# Fitting a nanobody to a bacterial four-helix bundle

The surface this nanobody covers is a largely hydrophobic stretch of the target's last helix, together with part of its first helix and its N-terminal loop. The target is a bacterial four-helix bundle protein, possibly one domain of it.

Target: MAKFSSFEEIISWQKSRELNKDIYNITNKNSSFSKDFGLRDQIRRSSISISSNIAEGFERETTKEFIRFLYIAKASSGEFRSQLYLAFDLDYMTKDEFSKLNLKVNEVSKLISGLIIYLNSTL

Starting nanobody: QVQLQESGGGLVQPGGSLRLSCAASGTGGILDIMGWYRQAPGKERELVASILRTGNTNYAESVEGRFTISRDNVKNTLYLQMNSLKPEDTAMYYCRDFVYNSWGQGTQVTVSS

The two are predicted to dock like this:
């Protein structure tokens, strides 16, 4: 069975880690964003949940549990992307910042989906 | 988004060898999990072998020990080395990218007794 040796090898985890760093930087950089404790904390939480659920799912004993956590990670990526639109509508980020983050989270979602499809094919 | 083209199929005697290639092009994104499937006449497609970007592999029981999947991440090319071929390996062989759910058009492998 093809297995990752660690969750650090999983590309969706690697890309979600980059996303975490990016959103922390943006939420610290814009003064209005950093003072909106509600949205700031929610978008940081949804971002962290992506990478955290990938890592936790990997450490579970069964492939079915891994898939379950990958679905949770994918759902968190949707939550993050929805909050990204709100942050953009409130002028908390530039168009360029929004576009780059939107592309990154869409890529993460696709990578998670590909991994789910693959894992299902091994059952 | 991603276009896959297989090559290397053909007619071979039992016990022979073939090496399949799958070239990926038109990539705007990351290729991660890829695999080889096969479909014999009247049967459904089955996963033969899969490989992660890191090089970790998985094989169907029917081909383990005889087939070797590999990849070149620089050339974006997937390979399948098929040794000790049997008549039951006769099938159309397809390359798949799981991230974009892309398929090649297939390359025929025929093992004649």
């Amino acid at each position: 069975m093809a297995k990752f040796s660690s969750f650090e090898e999983i590309i969706s985890w690697q890309k979600s880690r980059e996303l975490n760093k990016d959103i922390y930087n943006i939420t610290n950089k814009n003064s209005s964003f950093s003072k909106d404790f509600g949205l700031r904390d929610q978008i940081r939480r949804s971002s962290i949940s992506i990478s955290s659920n990938i890592a936790e799912g990997f450490e579970r004993e069964t492939t079915k549990e891994f898939i379950r956590f990958l679905y949770i990670a994918k759902a968190s990526s949707g939550e993050f992307r929805s909050q990204l639109y709100l942050a953009f509508d409130l002028d908390y980020m530039t168009k360029d910042e929004f576009s780059k983050l939107n592309l990154k989270v869409n890529e993460v979602s696709k990578l998670i989906s590909g991994l789910i499809i693959y894992l299902n094919s091994t059952l | 988004q991603v276009q896959l083209q297989e090559s290397g199929g053909g007619l071979v005697q039992p016990g022979g060898s073939l090496r399949l290639s799958c070239a990926a092009s038109g990539t705007g994104g990351i290729l991660d999990i890829m695999g080889w499937y096969r479909q014999a006449p009247g049967k459904e497609r089955e996963l033969v072998a899969s490989i992660l970007r890191t090089g970790n592999t998985n094989y169907a029981e029917s081909v383990e020990g005889r087939f070797t999947i590999s990849r070149d991440n620089v050339k974006n090319t997937l390979y399948l080395q098929m040794n000790s071929l049997k008549p039951e390996d006769t099938a159309m062989y397809y390359c798949r990218d799981f991230v974009y759910n892309s398929w090649g058009q297939g390359t025929q492998v025929t093992v004649s007794s």

All structures and binding outcomes here come from computation, and none is measured. Numbering runs sequentially along each chain, without an antibody scheme. Each round mutates the best design so far, often in its binding loops (the CDRs), and is compared with it. Only favorable rounds carry forward.

## Round 1: T to A at position 57, F to L at position 98

Problem: Do smaller side chains in CDR2 and CDR3 help?

Solution: The pair is computed to be neutral. L98 keeps target I117 but loses G114 and Y118. New contacts may compensate, including a hydrogen bond from the binder's A57 backbone to Y118.

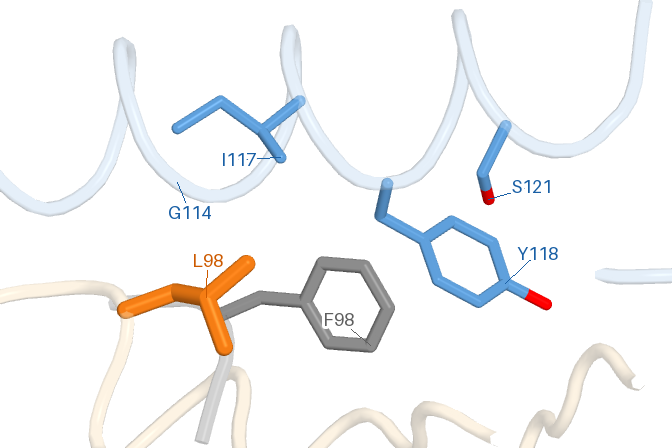
F to L at position 98 near target G114, I117 and Y118, with the old side chain gray, the new orange and the target blue. Dashes in these pictures mark polar contacts in a single prediction; the description keeps to bonds found in a majority of the models.

## Round 2: I to Y at position 30, Y to K at position 100

Problem: What if CDR1 gains a ring and CDR3 a charge?

Solution: This is computed to be unfavorable, with no reliable pose. Tyrosine may crowd the place I30 holds against target I11 and E107, or the new lysine may repel target K110.

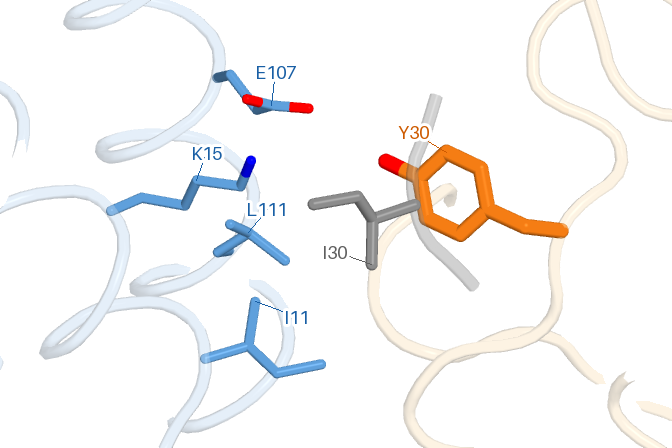
I to Y at position 30, overlaid on the earlier pose, near target I11 and E107.

## Round 3: I to T at position 30

Problem: Can this CDR1 position be polar?

Solution: The computed effect is negligible. Threonine still rests on target I11 and trades packing against E107 for hydrogen bonds, apparently an even exchange.

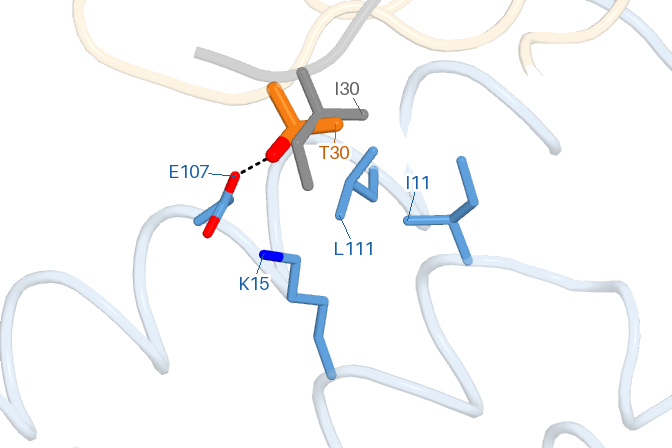
I to T at position 30, near target I11 and E107.

## Round 4: N to R at position 58, R to Y at position 96

Problem: What if CDR2 gains an arginine and CDR3 loses one?

Solution: The pair is computed to be favorable and is kept. Position 58 leaves target M1 and A2 to lie against T122, while position 96 still only grazes I117. Target Y118 gains packing from binder L52 but loses a hydrogen bond to binder S50. Neither mutation can be credited alone.

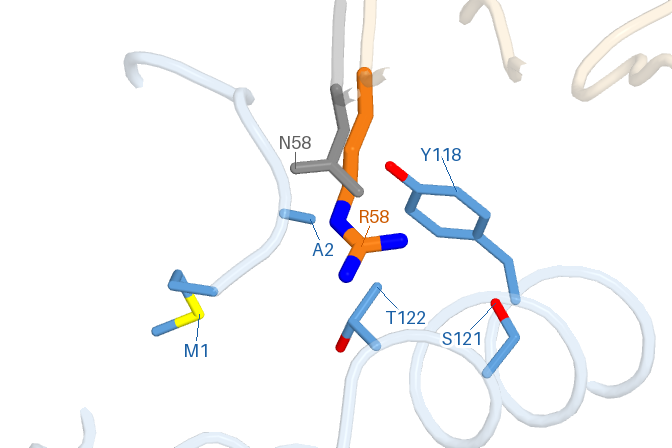
N to R at position 58, near target M1, A2 and T122.

## Round 5: T to R at position 54, Y to R at position 96

Problem: How do added arginines in CDR2 and CDR3 fare?

Solution: They are computed to be unfavorable, although R54 forms a salt bridge with target E9. Binder D32 loses target L111, and binder L52 loses Y118; that packing may outweigh the charge pair.

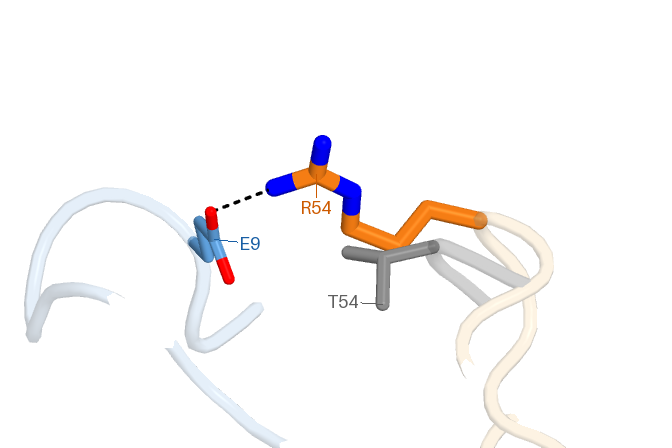
T to R at position 54, near target E9.

## Round 6: I to W at position 33, L to D at position 52

Problem: Do a larger CDR1 residue and a CDR2 acid fit?

Solution: The result is computed to be strongly unfavorable, with no dependable pose. Binder I33 and L52 had covered target F4, L115 and Y118. Tryptophan may be too bulky there, and aspartate costly to bury.

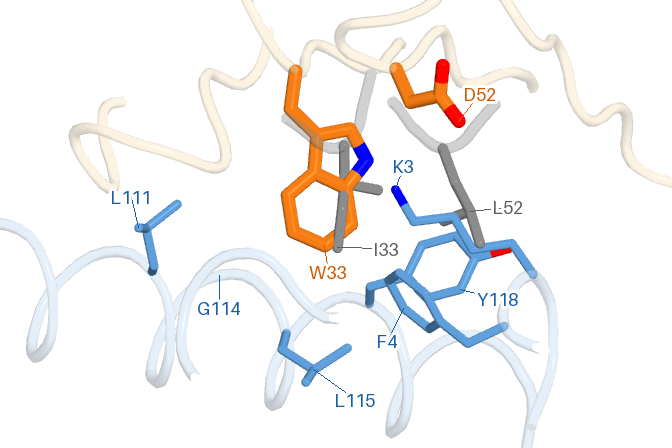
I to W at position 33 and L to D at position 52, near target F4, L115 and Y118.

## Round 7: D to S at position 32, F to Y at position 98

Problem: What do hydroxyls in CDR1 and CDR3 do?

Solution: Computed to be strongly unfavorable, they leave the pose uncertain. D32 had packed against target I11 and L111, and F98 against G114, I117 and Y118. Either site could be responsible.

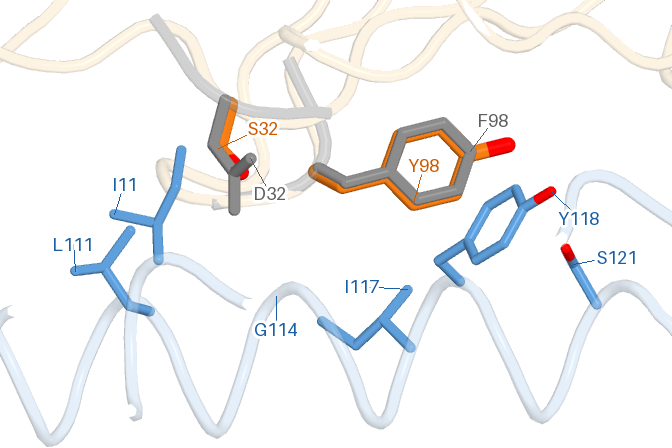
D to S at position 32 and F to Y at position 98, near target I11, L111 and Y118.

## Round 8: Y to N at position 100

Problem: Does CDR3 need this ring?

Solution: Replacing it is computed to be neutral. A hydrogen bond to target K110 replaces packing against it; lysine, with its hydrocarbon stem and charged tip, can accept either.

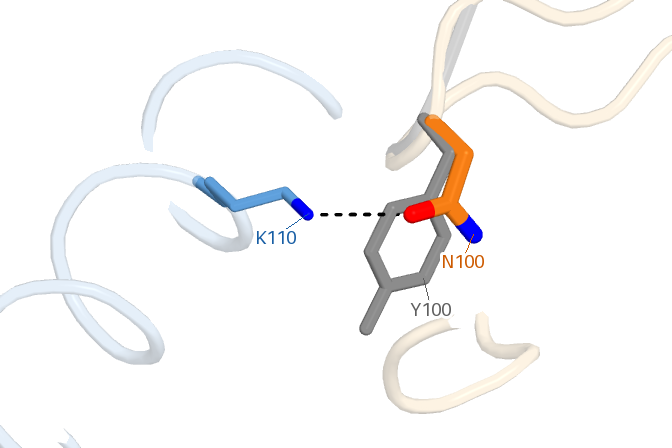
Y to N at position 100, near target K110.

## Round 9: Y to R at position 96, F to Y at position 98

Problem: Can CDR3 become more polar?

Solution: This pair is computed to be unfavorable. R96 still grazes target I117, but Y98 loses G114 and binder D32 loses L111. A pose survives with Y98, hinting that S32 contributed to round 7's outcome.

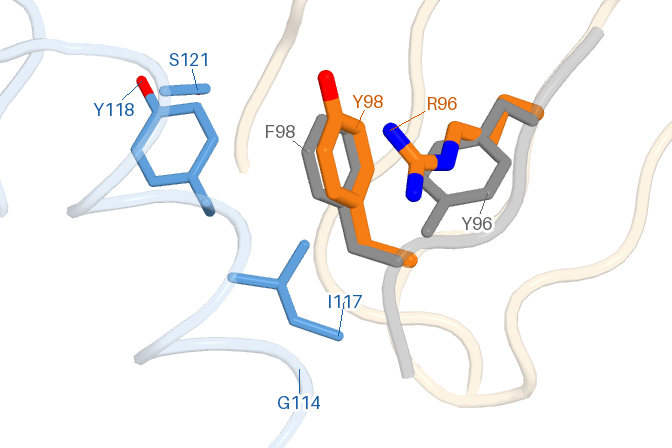
Y to R at position 96 and F to Y at position 98, near target G114, I117 and Y118.

## Round 10: T to D at position 54

Problem: Does an acid suit this part of CDR2?

Solution: It is computed to be unfavorable. Threonine only brushed target E9, whereas aspartate puts a negative charge beside it, probably causing repulsion. Binder F98 also loses target G114.

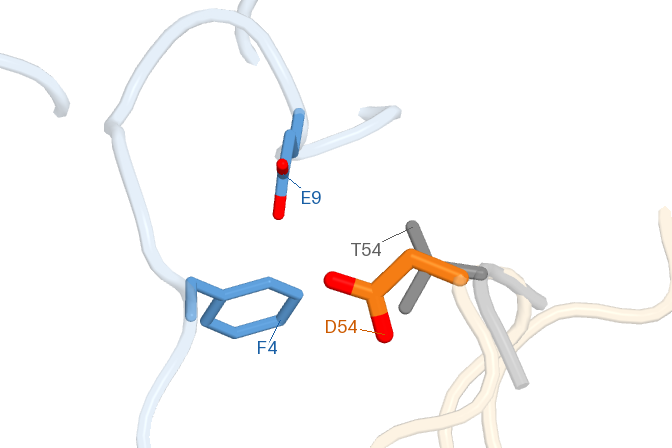
T to D at position 54, near target F4 and E9.

## Round 11: L to F at position 52

Problem: Is an aromatic ring useful here in CDR2?

Solution: The mutation is computed to be favorable and carries forward. Phenylalanine keeps target F4 and Y118 and also reaches L115, apparently filling this hydrophobic patch more completely.

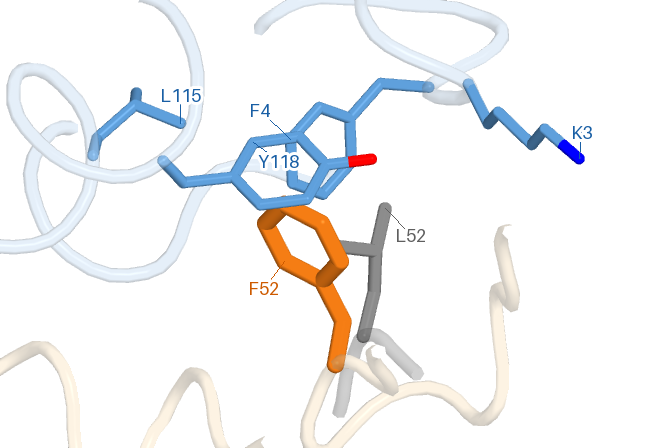
L to F at position 52, near target F4, L115 and Y118.

## Round 12: D to S at position 32, V to A at position 99

Problem: Can CDR1 and CDR3 each be trimmed?

Solution: Trimming is computed to be strongly unfavorable, and no credible pose emerges. D32 and V99 had both touched target L111, so shortening them may leave it poorly covered.

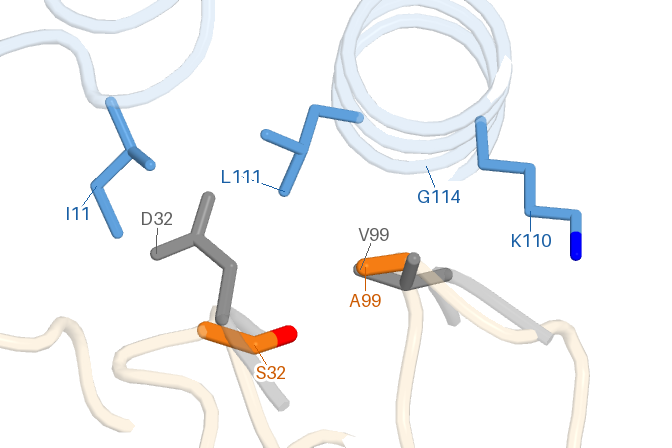
D to S at position 32 and V to A at position 99, near target I11, K110 and L111.

## Round 13: T to W at position 54, R to E at position 58

Problem: How does CDR2 take extra bulk and a reversed charge?

Solution: Both together are computed to be strongly unfavorable, without a trustworthy pose. Tryptophan may crowd target F4 and E9, or glutamate may fail to replace arginine against T122.

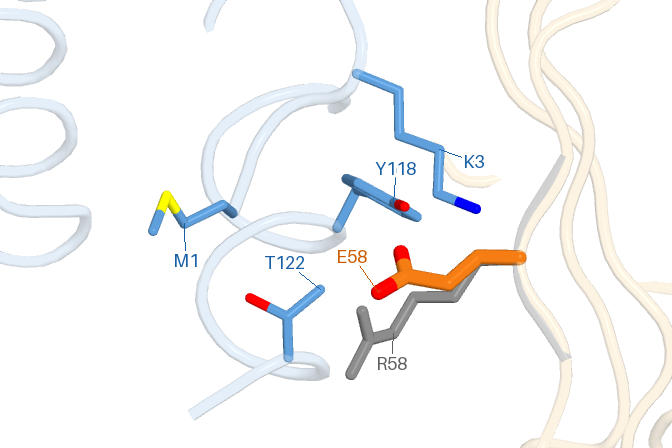
R to E at position 58, overlaid on the earlier pose, near target Y118 and T122.

## Round 14: N to D at position 101

Problem: Does a charge at the end of CDR3 matter?

Solution: The computed outcome is essentially unchanged. Aspartate touches target I117, where asparagine had no lasting contact, but an acid probably gains little from a hydrocarbon neighbor.

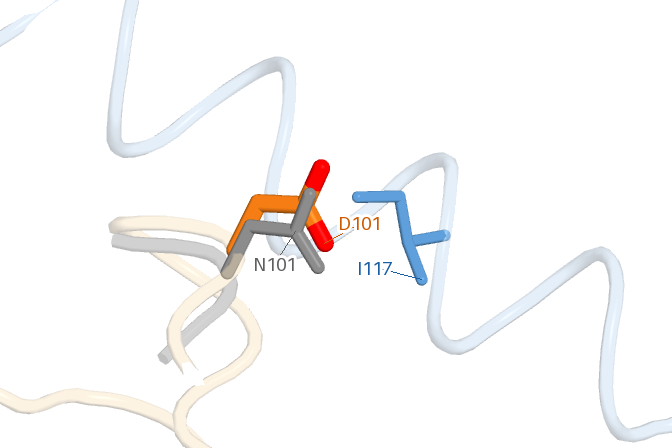
N to D at position 101, near target I117.

## Round 15: F to W at position 52, Y to M at position 96

Problem: What if CDR2's ring grows and CDR3 loses one?

Solution: This is computed to be strongly unfavorable. W52 retains target F4, L115 and Y118, while position 96 drifts from I117 and binder I30 loses L111. These modest shifts do not explain so large a drop.

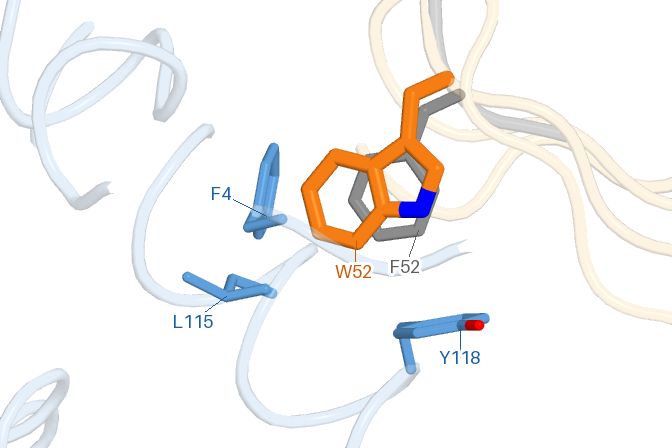
F to W at position 52, near target F4, L115 and Y118.

## Round 16: D to G at position 32, R to L at position 53

Problem: Can CDR1 and CDR2 each shed a charge?

Solution: The pair is computed to be strongly unfavorable, with the pose unresolved. Both original residues had rested on target I11. Every replacement of D32 has lost the pose, suggesting it matters, though none is tested alone.

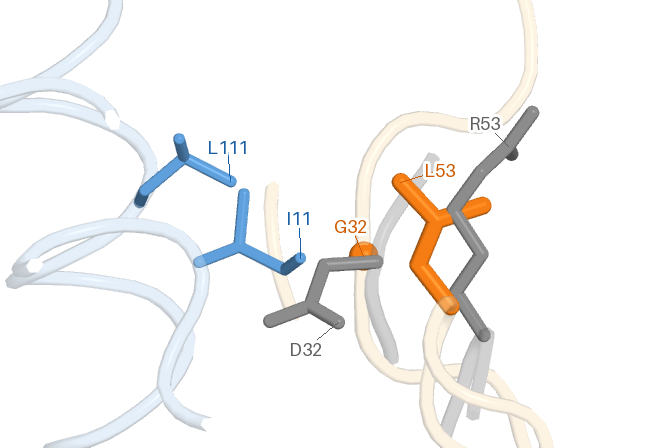
D to G at position 32 and R to L at position 53, near target I11 and L111.

## Round 17: F to Y at position 52, R to Y at position 58

Problem: Do two tyrosines suit CDR2?

Solution: They are computed to be strongly unfavorable and yield no reliable pose. Y52 may bury a hydroxyl among target F4, L115 and Y118, or Y58 may fit poorly against T122.

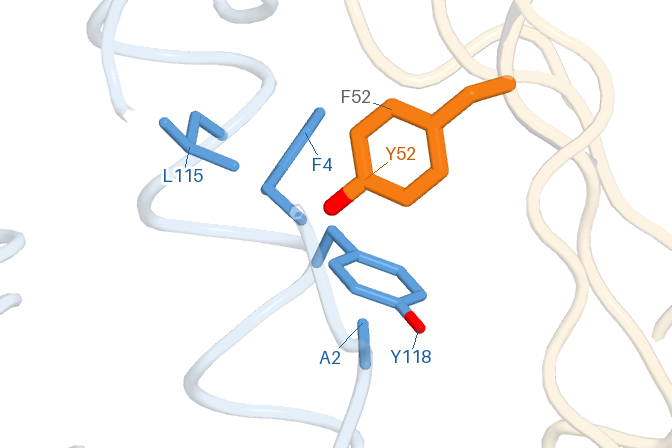
F to Y at position 52, near target F4, L115 and Y118.

## Round 18: R to Y at position 53, N to S at position 56

Problem: What about a ring and a shorter side chain in CDR2?

Solution: The combination is computed to be favorable and is retained. Y53 packs on target I11 as arginine did, while S56 gives up asparagine's hydrogen bond to the target's K3 backbone. A ring may suit I11 better, but the contacts show no clear gain.

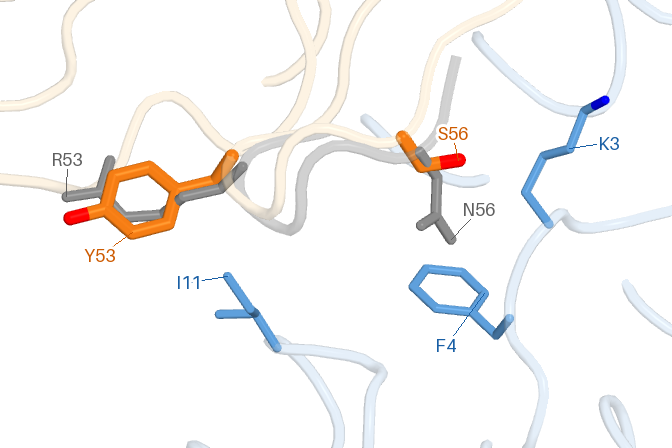
R to Y at position 53 and N to S at position 56, near target K3 and I11.

## Round 19: T to S at position 54, S to N at position 56

Problem: Do small polar swaps in CDR2 matter?

Solution: They are computed to be neutral. Position 54 has no stable contact either way, and N56 only skims target K3, F4 and E9. This hints that Y53 drove the previous gain.

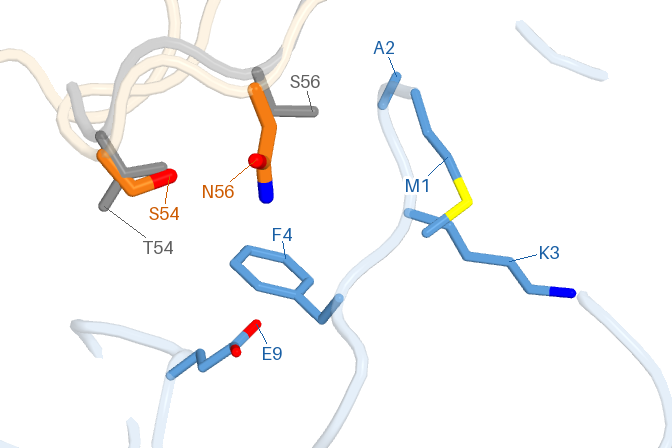
T to S at position 54 and S to N at position 56, near target K3, F4 and E9.

## What this target wants

The best design combines rounds 4, 11 and 18. It is computed to be far more favorable than the start, with a confidently predicted interface.

Final nanobody: QVQLQESGGGLVQPGGSLRLSCAASGTGGILDIMGWYRQAPGKERELVASIFYTGSTRYAESVEGRFTISRDNVKNTLYLQMNSLKPEDTAMYYCYDFVYNSWGQGTQVTVSS

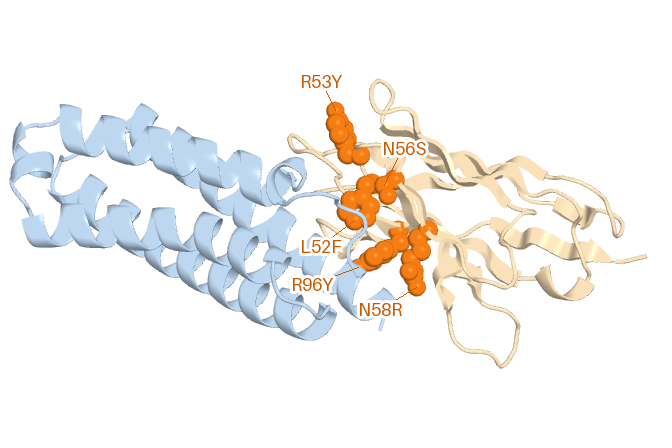
The final complex, with the target pale blue, the binder pale orange and changed side chains as orange spheres.

The predictions favor hydrophobic cover for target F4, L115 and Y118, supplied by binder I33 and F52; phenylalanine at 52 is the only gain traced to one mutation. They also favor keeping binder F98 over target G114, I117 and Y118, V99 against L111, and D32 and Y53 on I11. Binder R58 by target T122 and Y96 by I117 are supported as a pair. Binder positions 30, 100 and 101 tolerate the small polar residues tried.

The predictions disfavor an acid at binder position 54, beside target E9. With less certainty, because these mutations come in pairs, they disfavor shrinking 32 or 99, tryptophan at 33, tyrosine at 98, and charged, hydroxyl-bearing or larger replacements for F52.